# Designing an antibody Fv against a DUF1902 domain-containing protein

Target, a DUF1902 domain-containing protein from Actinomycetes: MSSPRPRGAPSTLIVEVDYIEPGRWIVAIDAPGGSFSTETNAASKVEAAARAAIAEVLRVVDVELVFVGFDGRPWSPSATD

Starting Fv, numbered sequentially along each chain: VH: QVQLVQSGAEVKKPGSSVKVSCKASGGSISLRIVSWVRQAPGQGLEWMGWIVPLIDSTNYAQKFQGRVIITADESSNTAYMELNSLKSEDTAVYYCAKFVRIRSDDPKKGYDDVLEIWGQGTMVTVSS VL: DIVLTQTPLSLPVSLGDQASISCRSSQSLLLSNGYTPFHWYLQKPGQSPKLLIYKVSNRASGVPDRFSGSGSGTDFTLKISRVEAEDLGVYFCSQGVYGPPGTFGAGTKLELK

A model of the two together, with the target as the first chain:
Amino acid sequence: MSSPRPRGAPSTLIVEVDYIEPGRWIVAIDAPGGSFSTETNAASKVEAAARAAIAEVLRVVDVELVFVGFDGRPWSPSATD
Amino acid sequence: QVQLVQSGAEVKKPGSSVKVSCKASGGSISLRIVSWVRQAPGQGLEWMGWIVPLIDSTNYAQKFQGRVIITADESSNTAYMELNSLKSEDTAVYYCAKFVRIRSDDPKKGYDDVLEIWGQGTMVTVSS
Amino acid sequence: DIVLTQTPLSLPVSLGDQASISCRSSQSLLLSNGYTPFHWYLQKPGQSPKLLIYKVSNRASGVPDRFSGSGSGTDFTLKISRVEAEDLGVYFCSQGVYGPPGTFGAGTKLELK
């Protein structure tokens, strides 16, 4: 329950989701001091890809994520096409 | 292009508070994360904290926890940093900075560059 | 805590010299996916810091090709092949893996002899 997070670890992160072409989604995470990204092949996998990258790069779990499209509007995998 | 314009220089007494504003123009402050960094005269850069204006979520460096309050007002497109219980060692230039990604002209790339935008800085002098 | 150590803290040069600035991290910044969130900023006299090099070796928009970044893991280098007057100022390294206090190095002042 109480594994310490790294000092300065954020409690909420913004995840930018960018559709490029069928089968290619770019998932970018903004973090202190910079940003990093990953890719996935389906909108339904965006959250899992983001959480995997965050755990790997920032060494945190149990972080709240806010997903936005490149236009800054809220995004979800069940949004229209 | 997004620009960050900060409020003017302030002179404060020890024990008082200061609130520095950071207004975005050419784009929205709600575009993601606004960070605050300070620089004491002749010294390096020191990260203080950041806010995600969209959800009003903050993260503070431990050194400033309990003394700093970072807020944003989307209607005025402005972020704020308030530092309480000022000491002479809080004399510094205070910067806001914003991380912005720019989509590439080539749709297959997704992004062209990583761009970080800084305000002009606000000198806060705490005179003893 | 992580520490970023810049050397030298002051680097006097003549115009046209090659300059080399080092930054060492007390812990590796290389992540398992190959990502290294390590960056360089330049603060010219009287100005705000500006991004110069991101992710070790990528020049930010408008940065001349006389600037190059290199390194991996814990050791990083910024080189200027021929110093020009506009390059004078303070160079800061930065990392995005760990939080404070080691988010920024102490800075290296590039100044005329």

All structures and binding effects described here were computed, not measured.

## Trial 1: light-chain S32->G and G96->L

The first trial combined light-chain S32->G in CDR-L1 with G96->L in CDR-L3. The starting design could not be placed reliably on the target, so the old contacts were unknown.

The pair came out ahead in the prediction and became the best design so far. G32 formed a backbone-to-backbone hydrogen bond with target V57, and L96 packed against target P32 and G33. Glycine may have let its loop approach closely while leucine added nonpolar surface, but neither could be credited alone.

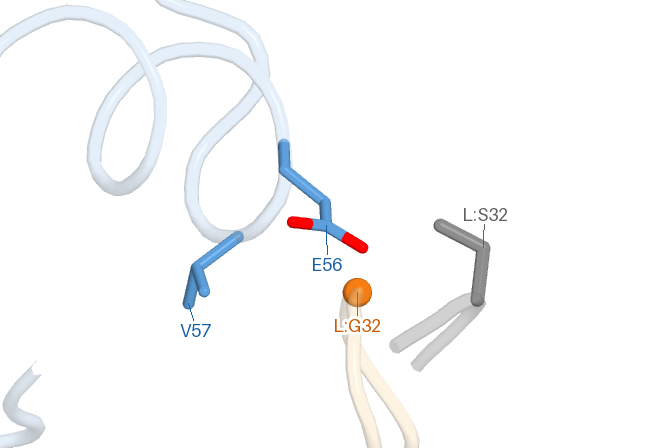
Light-chain S32->G near target E56 and V57, with the old binder laid onto the new pose (old side chain gray, new orange, target residues blue). These views use one predicted model apiece and draw its polar contacts as dashes; the text counts only contacts that most of the models share.

## Trial 2: light-chain L96->A

Light-chain L96->A shortened the side chain lying against target P32 and G33.

The variant scored level with the best design so far, and leucine stayed. Alanine only grazed those residues, and heavy-chain I33 and W50 lost their packing on target P32. Leucine's bulk was apparently not essential.

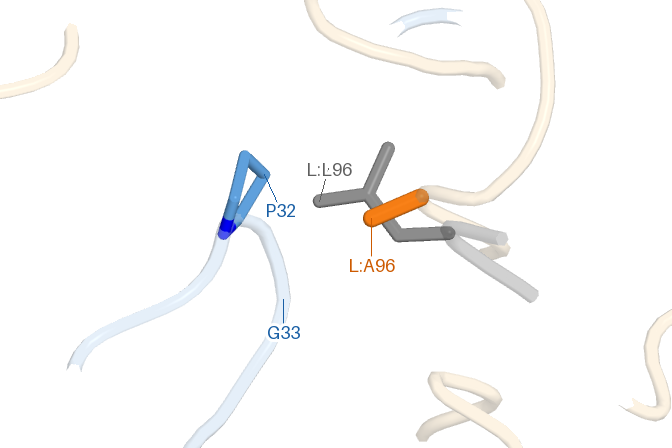
Light-chain L96->A beside target P32 and G33.

## Trial 3: light-chain G32->R and H39->R

Light-chain G32->R and H39->R put two arginines into CDR-L1. G32 had hydrogen-bonded to the backbone of target V57, and H39 to that of target G33.

This design came out far behind in the prediction and was dropped. No reliable pose emerged. Long, charged side chains may have crowded these close backbone contacts, though either mutation could have been responsible.

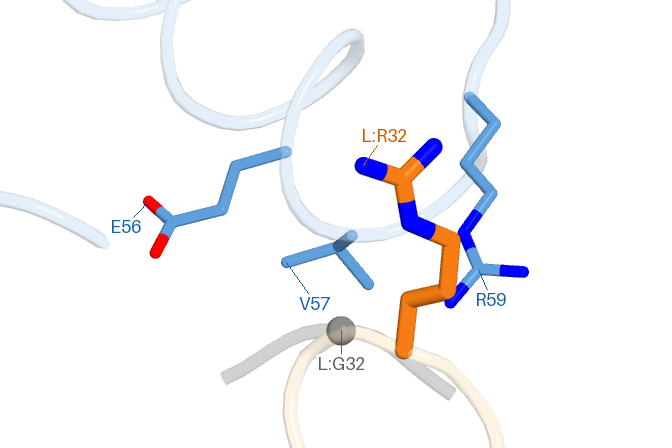
Light-chain G32->R near target E56, V57 and R59, with the variant laid onto the earlier pose.

## Trial 4: heavy-chain Y111->Q and light-chain P37->K

Heavy-chain Y111->Q in CDR-H3 was paired with light-chain P37->K in CDR-L1. The tyrosine had hydrogen-bonded to target E16 and packed against D18 and F70; the proline had rested on target G33.

The pair scored far below the best design so far and was discarded. Its placement on the target was uncertain. Losing the aromatic ring, the proline's rigidity or both might explain the drop.

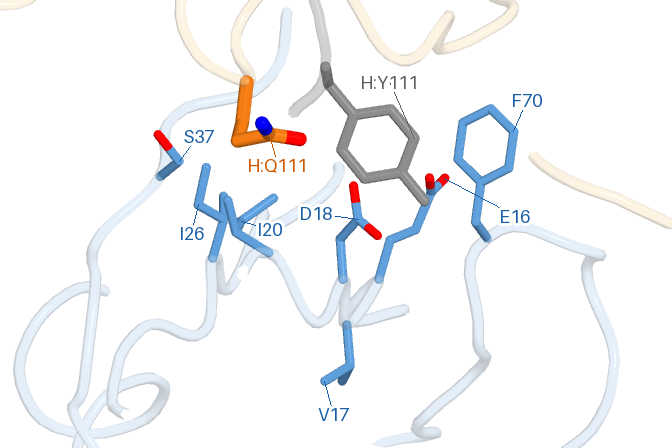
Heavy-chain Y111->Q near target E16, D18 and F70, with the variant laid onto the earlier pose.

## Trial 5: heavy-chain F99->E

Heavy-chain F99->E exchanged a CDR-H3 ring, which had packed against target G34, for an acidic side chain.

The mutation came out far ahead in the prediction and was carried forward. E99 itself hardly reached G34. Nearby, heavy-chain L31 left target G72 for I14 and V68, heavy-chain I55 replaced V52 against target I14, and heavy-chain Y111 lost target F70. Removing the ring may have let the loops settle differently, but the contacts did not clearly explain so large a gain.

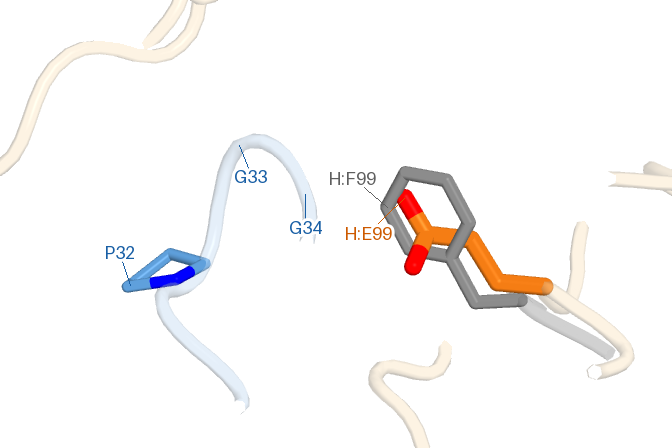
Heavy-chain F99->E beside target P32, G33 and G34.

## Trial 6: light-chain G99->K

Light-chain G99->K added a long side chain to CDR-L3, where glycine had skimmed target P6 through A9.

The prediction put this variant far behind, so glycine remained. Lysine only brushed target G8, while neighboring light-chain Y98 lost its hydrogen bond to the target P10 backbone and its packing on V60. Glycine probably allowed a loop shape that positioned the tyrosine.

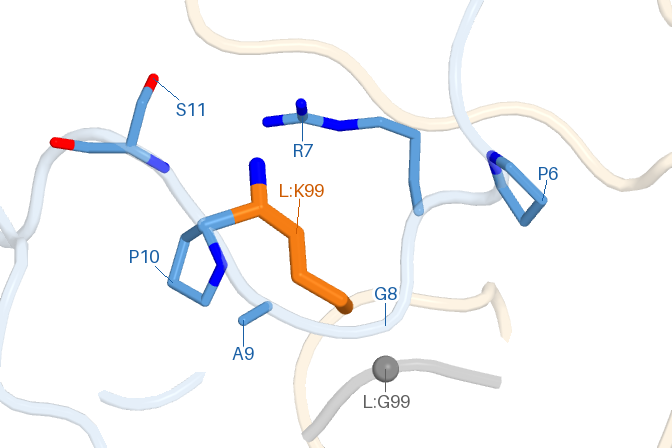
Light-chain G99->K beside target P6 through S11.

## Trial 7: light-chain L31->Y

Light-chain L31->Y enlarged a CDR-L1 residue that had made only slight contact with target V57, L58 and R59.

The variant scored above its parent and became the best design so far. Y31 packed against V57 and L58, and light-chain N33 gained a hydrogen bond to target E56. The ring likely covered a hydrophobic patch on the helix that leucine had scarcely reached.

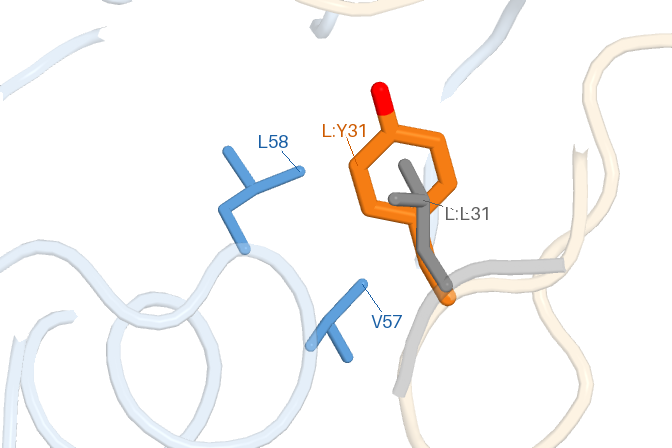
Light-chain L31->Y beside target V57 and L58.

## Trial 8: light-chain Y35->W and L96->Y

Light-chain Y35->W and L96->Y enlarged two interface residues. Y35 had packed against target G34, F36 and V57 and hydrogen-bonded to the G34 backbone. L96 had lain against target P32 and G33, with a backbone hydrogen bond to G33.

Together they came out far behind in the prediction and were not kept. W35 reached additional target residues, A31 and L58, and bonded to the S35 backbone instead. Y96 kept the packing but lost the hydrogen bond. Light-chain Y31 left target V57, and heavy-chain W50 and N59 lost target P10 and G8, respectively. The combined bulk seemed to displace established contacts.

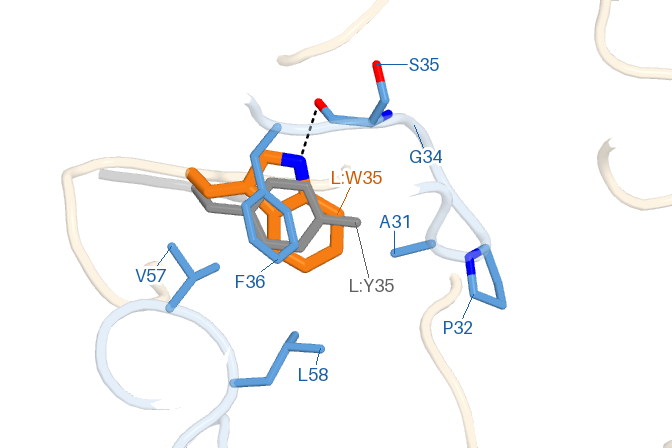
Light-chain Y35->W among target A31, G34, S35, F36, V57 and L58.

## Trial 9: heavy-chain I55->S

Heavy-chain I55->S made a CDR-H2 residue small and polar. The isoleucine had packed against target T12, I14 and V66.

The result was about even with the best design so far, which kept I55. Serine retained only T12, suggesting that this hydrophobic contact contributed little to predicted binding.

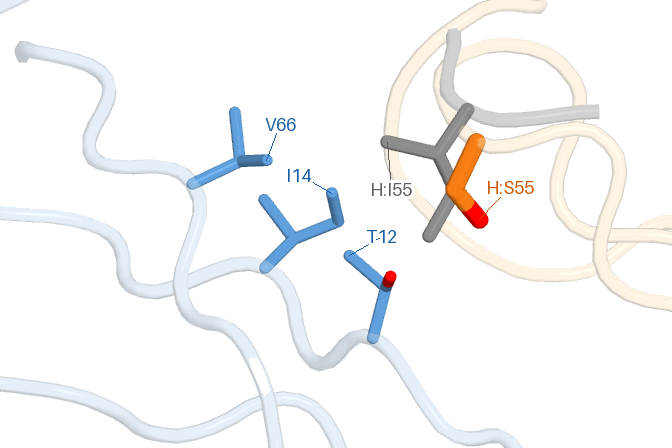
Heavy-chain I55->S beside target T12, I14 and V66.

## Trial 10: light-chain Y98->E

Light-chain Y98->E replaced a CDR-L3 tyrosine that had packed against target P6, A9, P10, L13, L58 and V60 and hydrogen-bonded to the P10 backbone.

The variant scored far below the best design so far and was set aside. Glutamate lay instead against target A31, P32 and L58, bonding to the G33 backbone. Light-chain Y31 lost target V57, and light-chain N33 lost its bond to target E56. A carboxylate probably could not substitute for the ring in this largely nonpolar site.

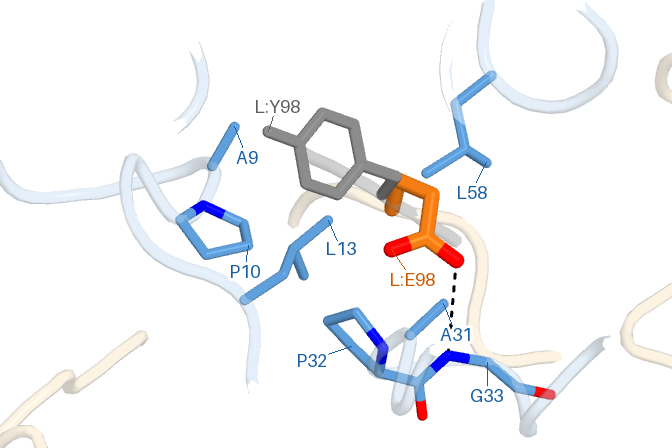
Light-chain Y98->E among target P10, L13, P32, G33 and L58.

## Trial 11: light-chain Y31->H and G32->K

Light-chain Y31->H and G32->K changed adjacent residues facing the target helix. Y31 had covered target V57 and L58, and G32 had bonded to the V57 backbone.

The pair came out behind in the prediction, and neither was retained. H31 hydrogen-bonded to the V57 backbone but gave up the packing, while K32 lay against target E56 without a salt bridge. Light-chain Y35 switched its hydrogen bond from target G34 to P32. The new polar contacts apparently did not make up for what was lost.

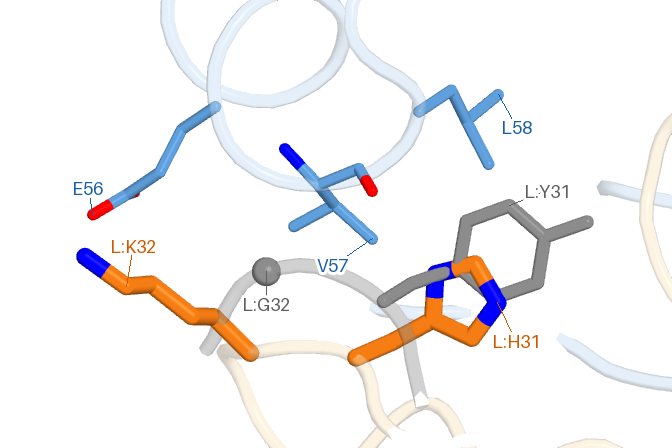
Light-chain Y31->H and G32->K beside target E56, V57 and L58.

## Trial 12: heavy-chain R101->K

Heavy-chain R101->K preserved the positive charge of a CDR-H3 residue that had formed a salt bridge with target E16.

The prediction was essentially unchanged, and arginine stayed. Lysine bridged both target E16 and D30 and hydrogen-bonded to S35. Either basic residue seemed to suit this acidic patch, and the extra contacts brought no clear benefit.

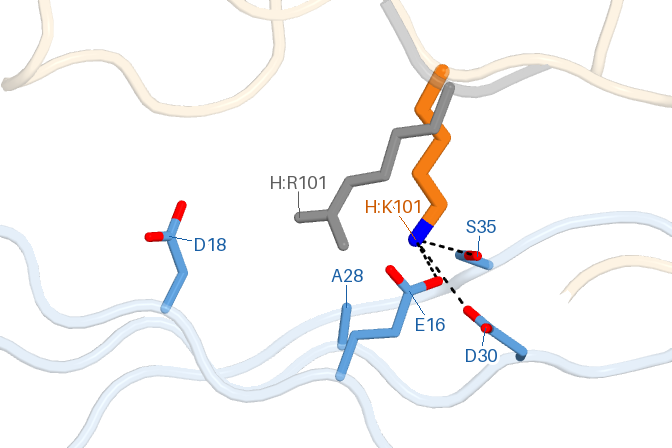
Heavy-chain R101->K near target E16, D30 and S35.

## Trial 13: heavy-chain I33->K and light-chain N33->R

Heavy-chain I33->K in CDR-H1 accompanied light-chain N33->R in CDR-L1. The isoleucine had packed against target P32; the asparagine had touched target E56 and V57 and hydrogen-bonded to E56.

This combination scored below the best design so far and was dropped. K33 traded packing for a hydrogen bond to the P32 backbone, while R33 formed a salt bridge with E56 and also reached target A53. Heavy-chain K108 lost its backbone hydrogen bond to target R24. Placing a charge beside the proline may have cost more than the salt bridge returned, but the mutations were not tested separately.

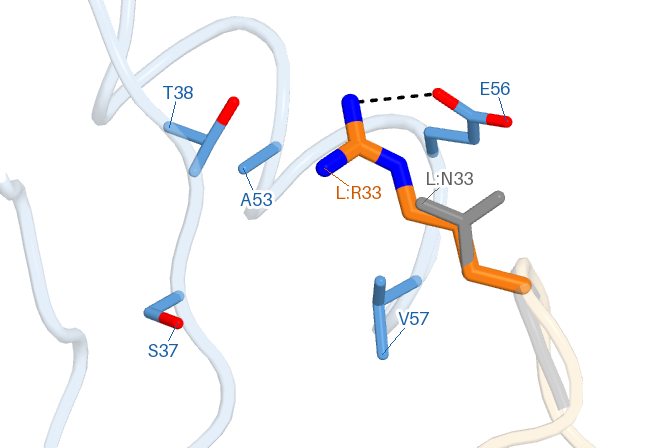
Light-chain N33->R near target A53, E56 and V57.

## Trial 14: heavy-chain N59->D

Heavy-chain N59->D altered a CDR-H2 residue that had hydrogen-bonded to the backbone of target G8.

The variant came out roughly level in the prediction, so N59 remained. Aspartate, lacking the amide hydrogen-bond donor, only grazed G8, while heavy-chain Y111 gained a bond to target E16. The G8 bond appeared dispensable, or its loss was offset.

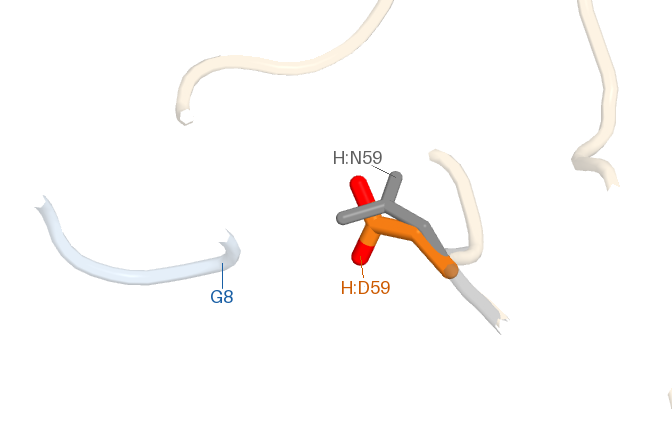
Heavy-chain N59->D beside target G8.

## Trial 15: light-chain Y98->M

Light-chain Y98->M put a flexible, nonpolar side chain where tyrosine had spanned the target's N-terminal loop, L13, L58 and V60.

It scored far below the best design so far and was not adopted. Methionine kept most of the packing and added target P32, but lost V60 and the P10 hydrogen bond. The salt bridge from heavy-chain R101 to target E16 also disappeared, as did the bond from light-chain N33 to target E56. Hydrophobicity alone seemed insufficient.

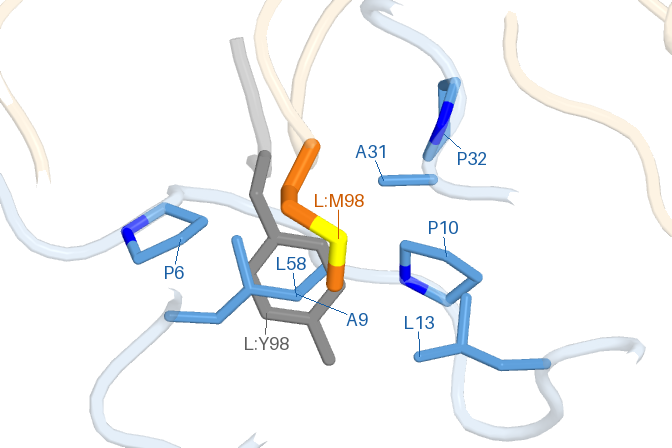
Light-chain Y98->M among target P6, A9, P10, L13, P32 and L58.

## Trial 16: heavy-chain L31->N and light-chain Y98->L

Heavy-chain L31->N in CDR-H1 was combined with light-chain Y98->L. L31 had packed against target V68, and Y98 had occupied the site between target P10 and V60.

The pair came out far behind in the prediction and was discarded. N31 made only glancing contacts. L98 touched target A9, P10, P32 and L58 but, like glutamate and methionine, missed V60 and the P10 hydrogen bond. Light-chain Y31 lost its helix packing, and heavy-chain E99 sat near the like charge of target D30. Losing the tyrosine plausibly contributed, although the heavy-chain mutation may have too.

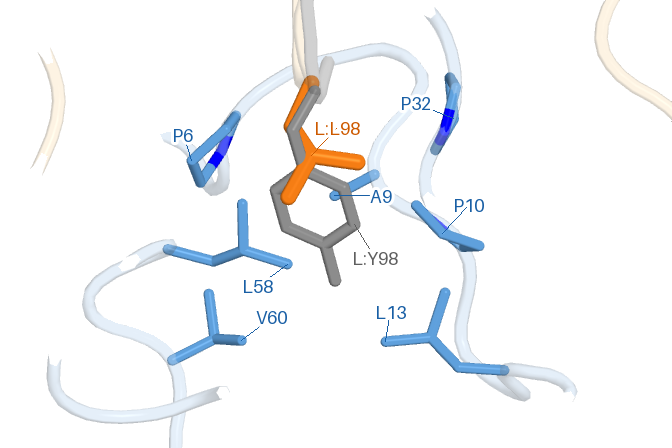
Light-chain Y98->L among target P6, A9, P10, L13, P32, L58 and V60.

## What this target wants from a binder

The overall best design came from trial 7 and carried light-chain L31->Y, S32->G and G96->L with heavy-chain F99->E. It scored far above the start, and its interface was modelled with confidence.

Final sequence: VH: QVQLVQSGAEVKKPGSSVKVSCKASGGSISLRIVSWVRQAPGQGLEWMGWIVPLIDSTNYAQKFQGRVIITADESSNTAYMELNSLKSEDTAVYYCAKEVRIRSDDPKKGYDDVLEIWGQGTMVTVSS VL: DIVLTQTPLSLPVSLGDQASISCRSSQSLLYGNGYTPFHWYLQKPGQSPKLLIYKVSNRASGVPDRFSGSGSGTDFTLKISRVEAEDLGVYFCSQLVYGPPGTFGAGTKLELK

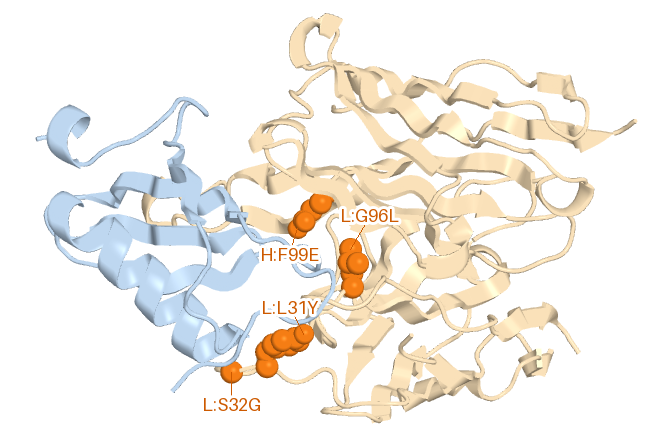
The final complex, with the target pale blue, the binder pale orange and side chains that differ from the start as orange spheres.

The predictions most clearly favored tyrosine at light-chain 98, packing between the target's N-terminal loop and L58 and V60 while bonding to the P10 backbone, with glycine beside it at 99. They also favored tyrosine at light-chain 31 over target V57 and L58. Light-chain G32, N33, Y35, P37, H39 and L96 fitted closely along the target helix and the P32 to G34 turn, although only L96 was mutated alone, and it tolerated alanine.

In the heavy chain, the predictions preferred glutamate to phenylalanine at 99 and accepted arginine or lysine at 101, facing target E16. Heavy-chain R32 supplied further salt bridges to target E16 and D30, while heavy-chain I33 and W50 covered target P32. Heavy-chain 55 and 59 tolerated the substitutions tried.

The predictions argued against replacing light-chain Y98 or putting lysine at light-chain 99. On the weaker evidence of paired mutations, they also disfavored crowding light-chain 35 and 96 with larger rings, or placing long basic side chains at the close contacts in CDR-L1.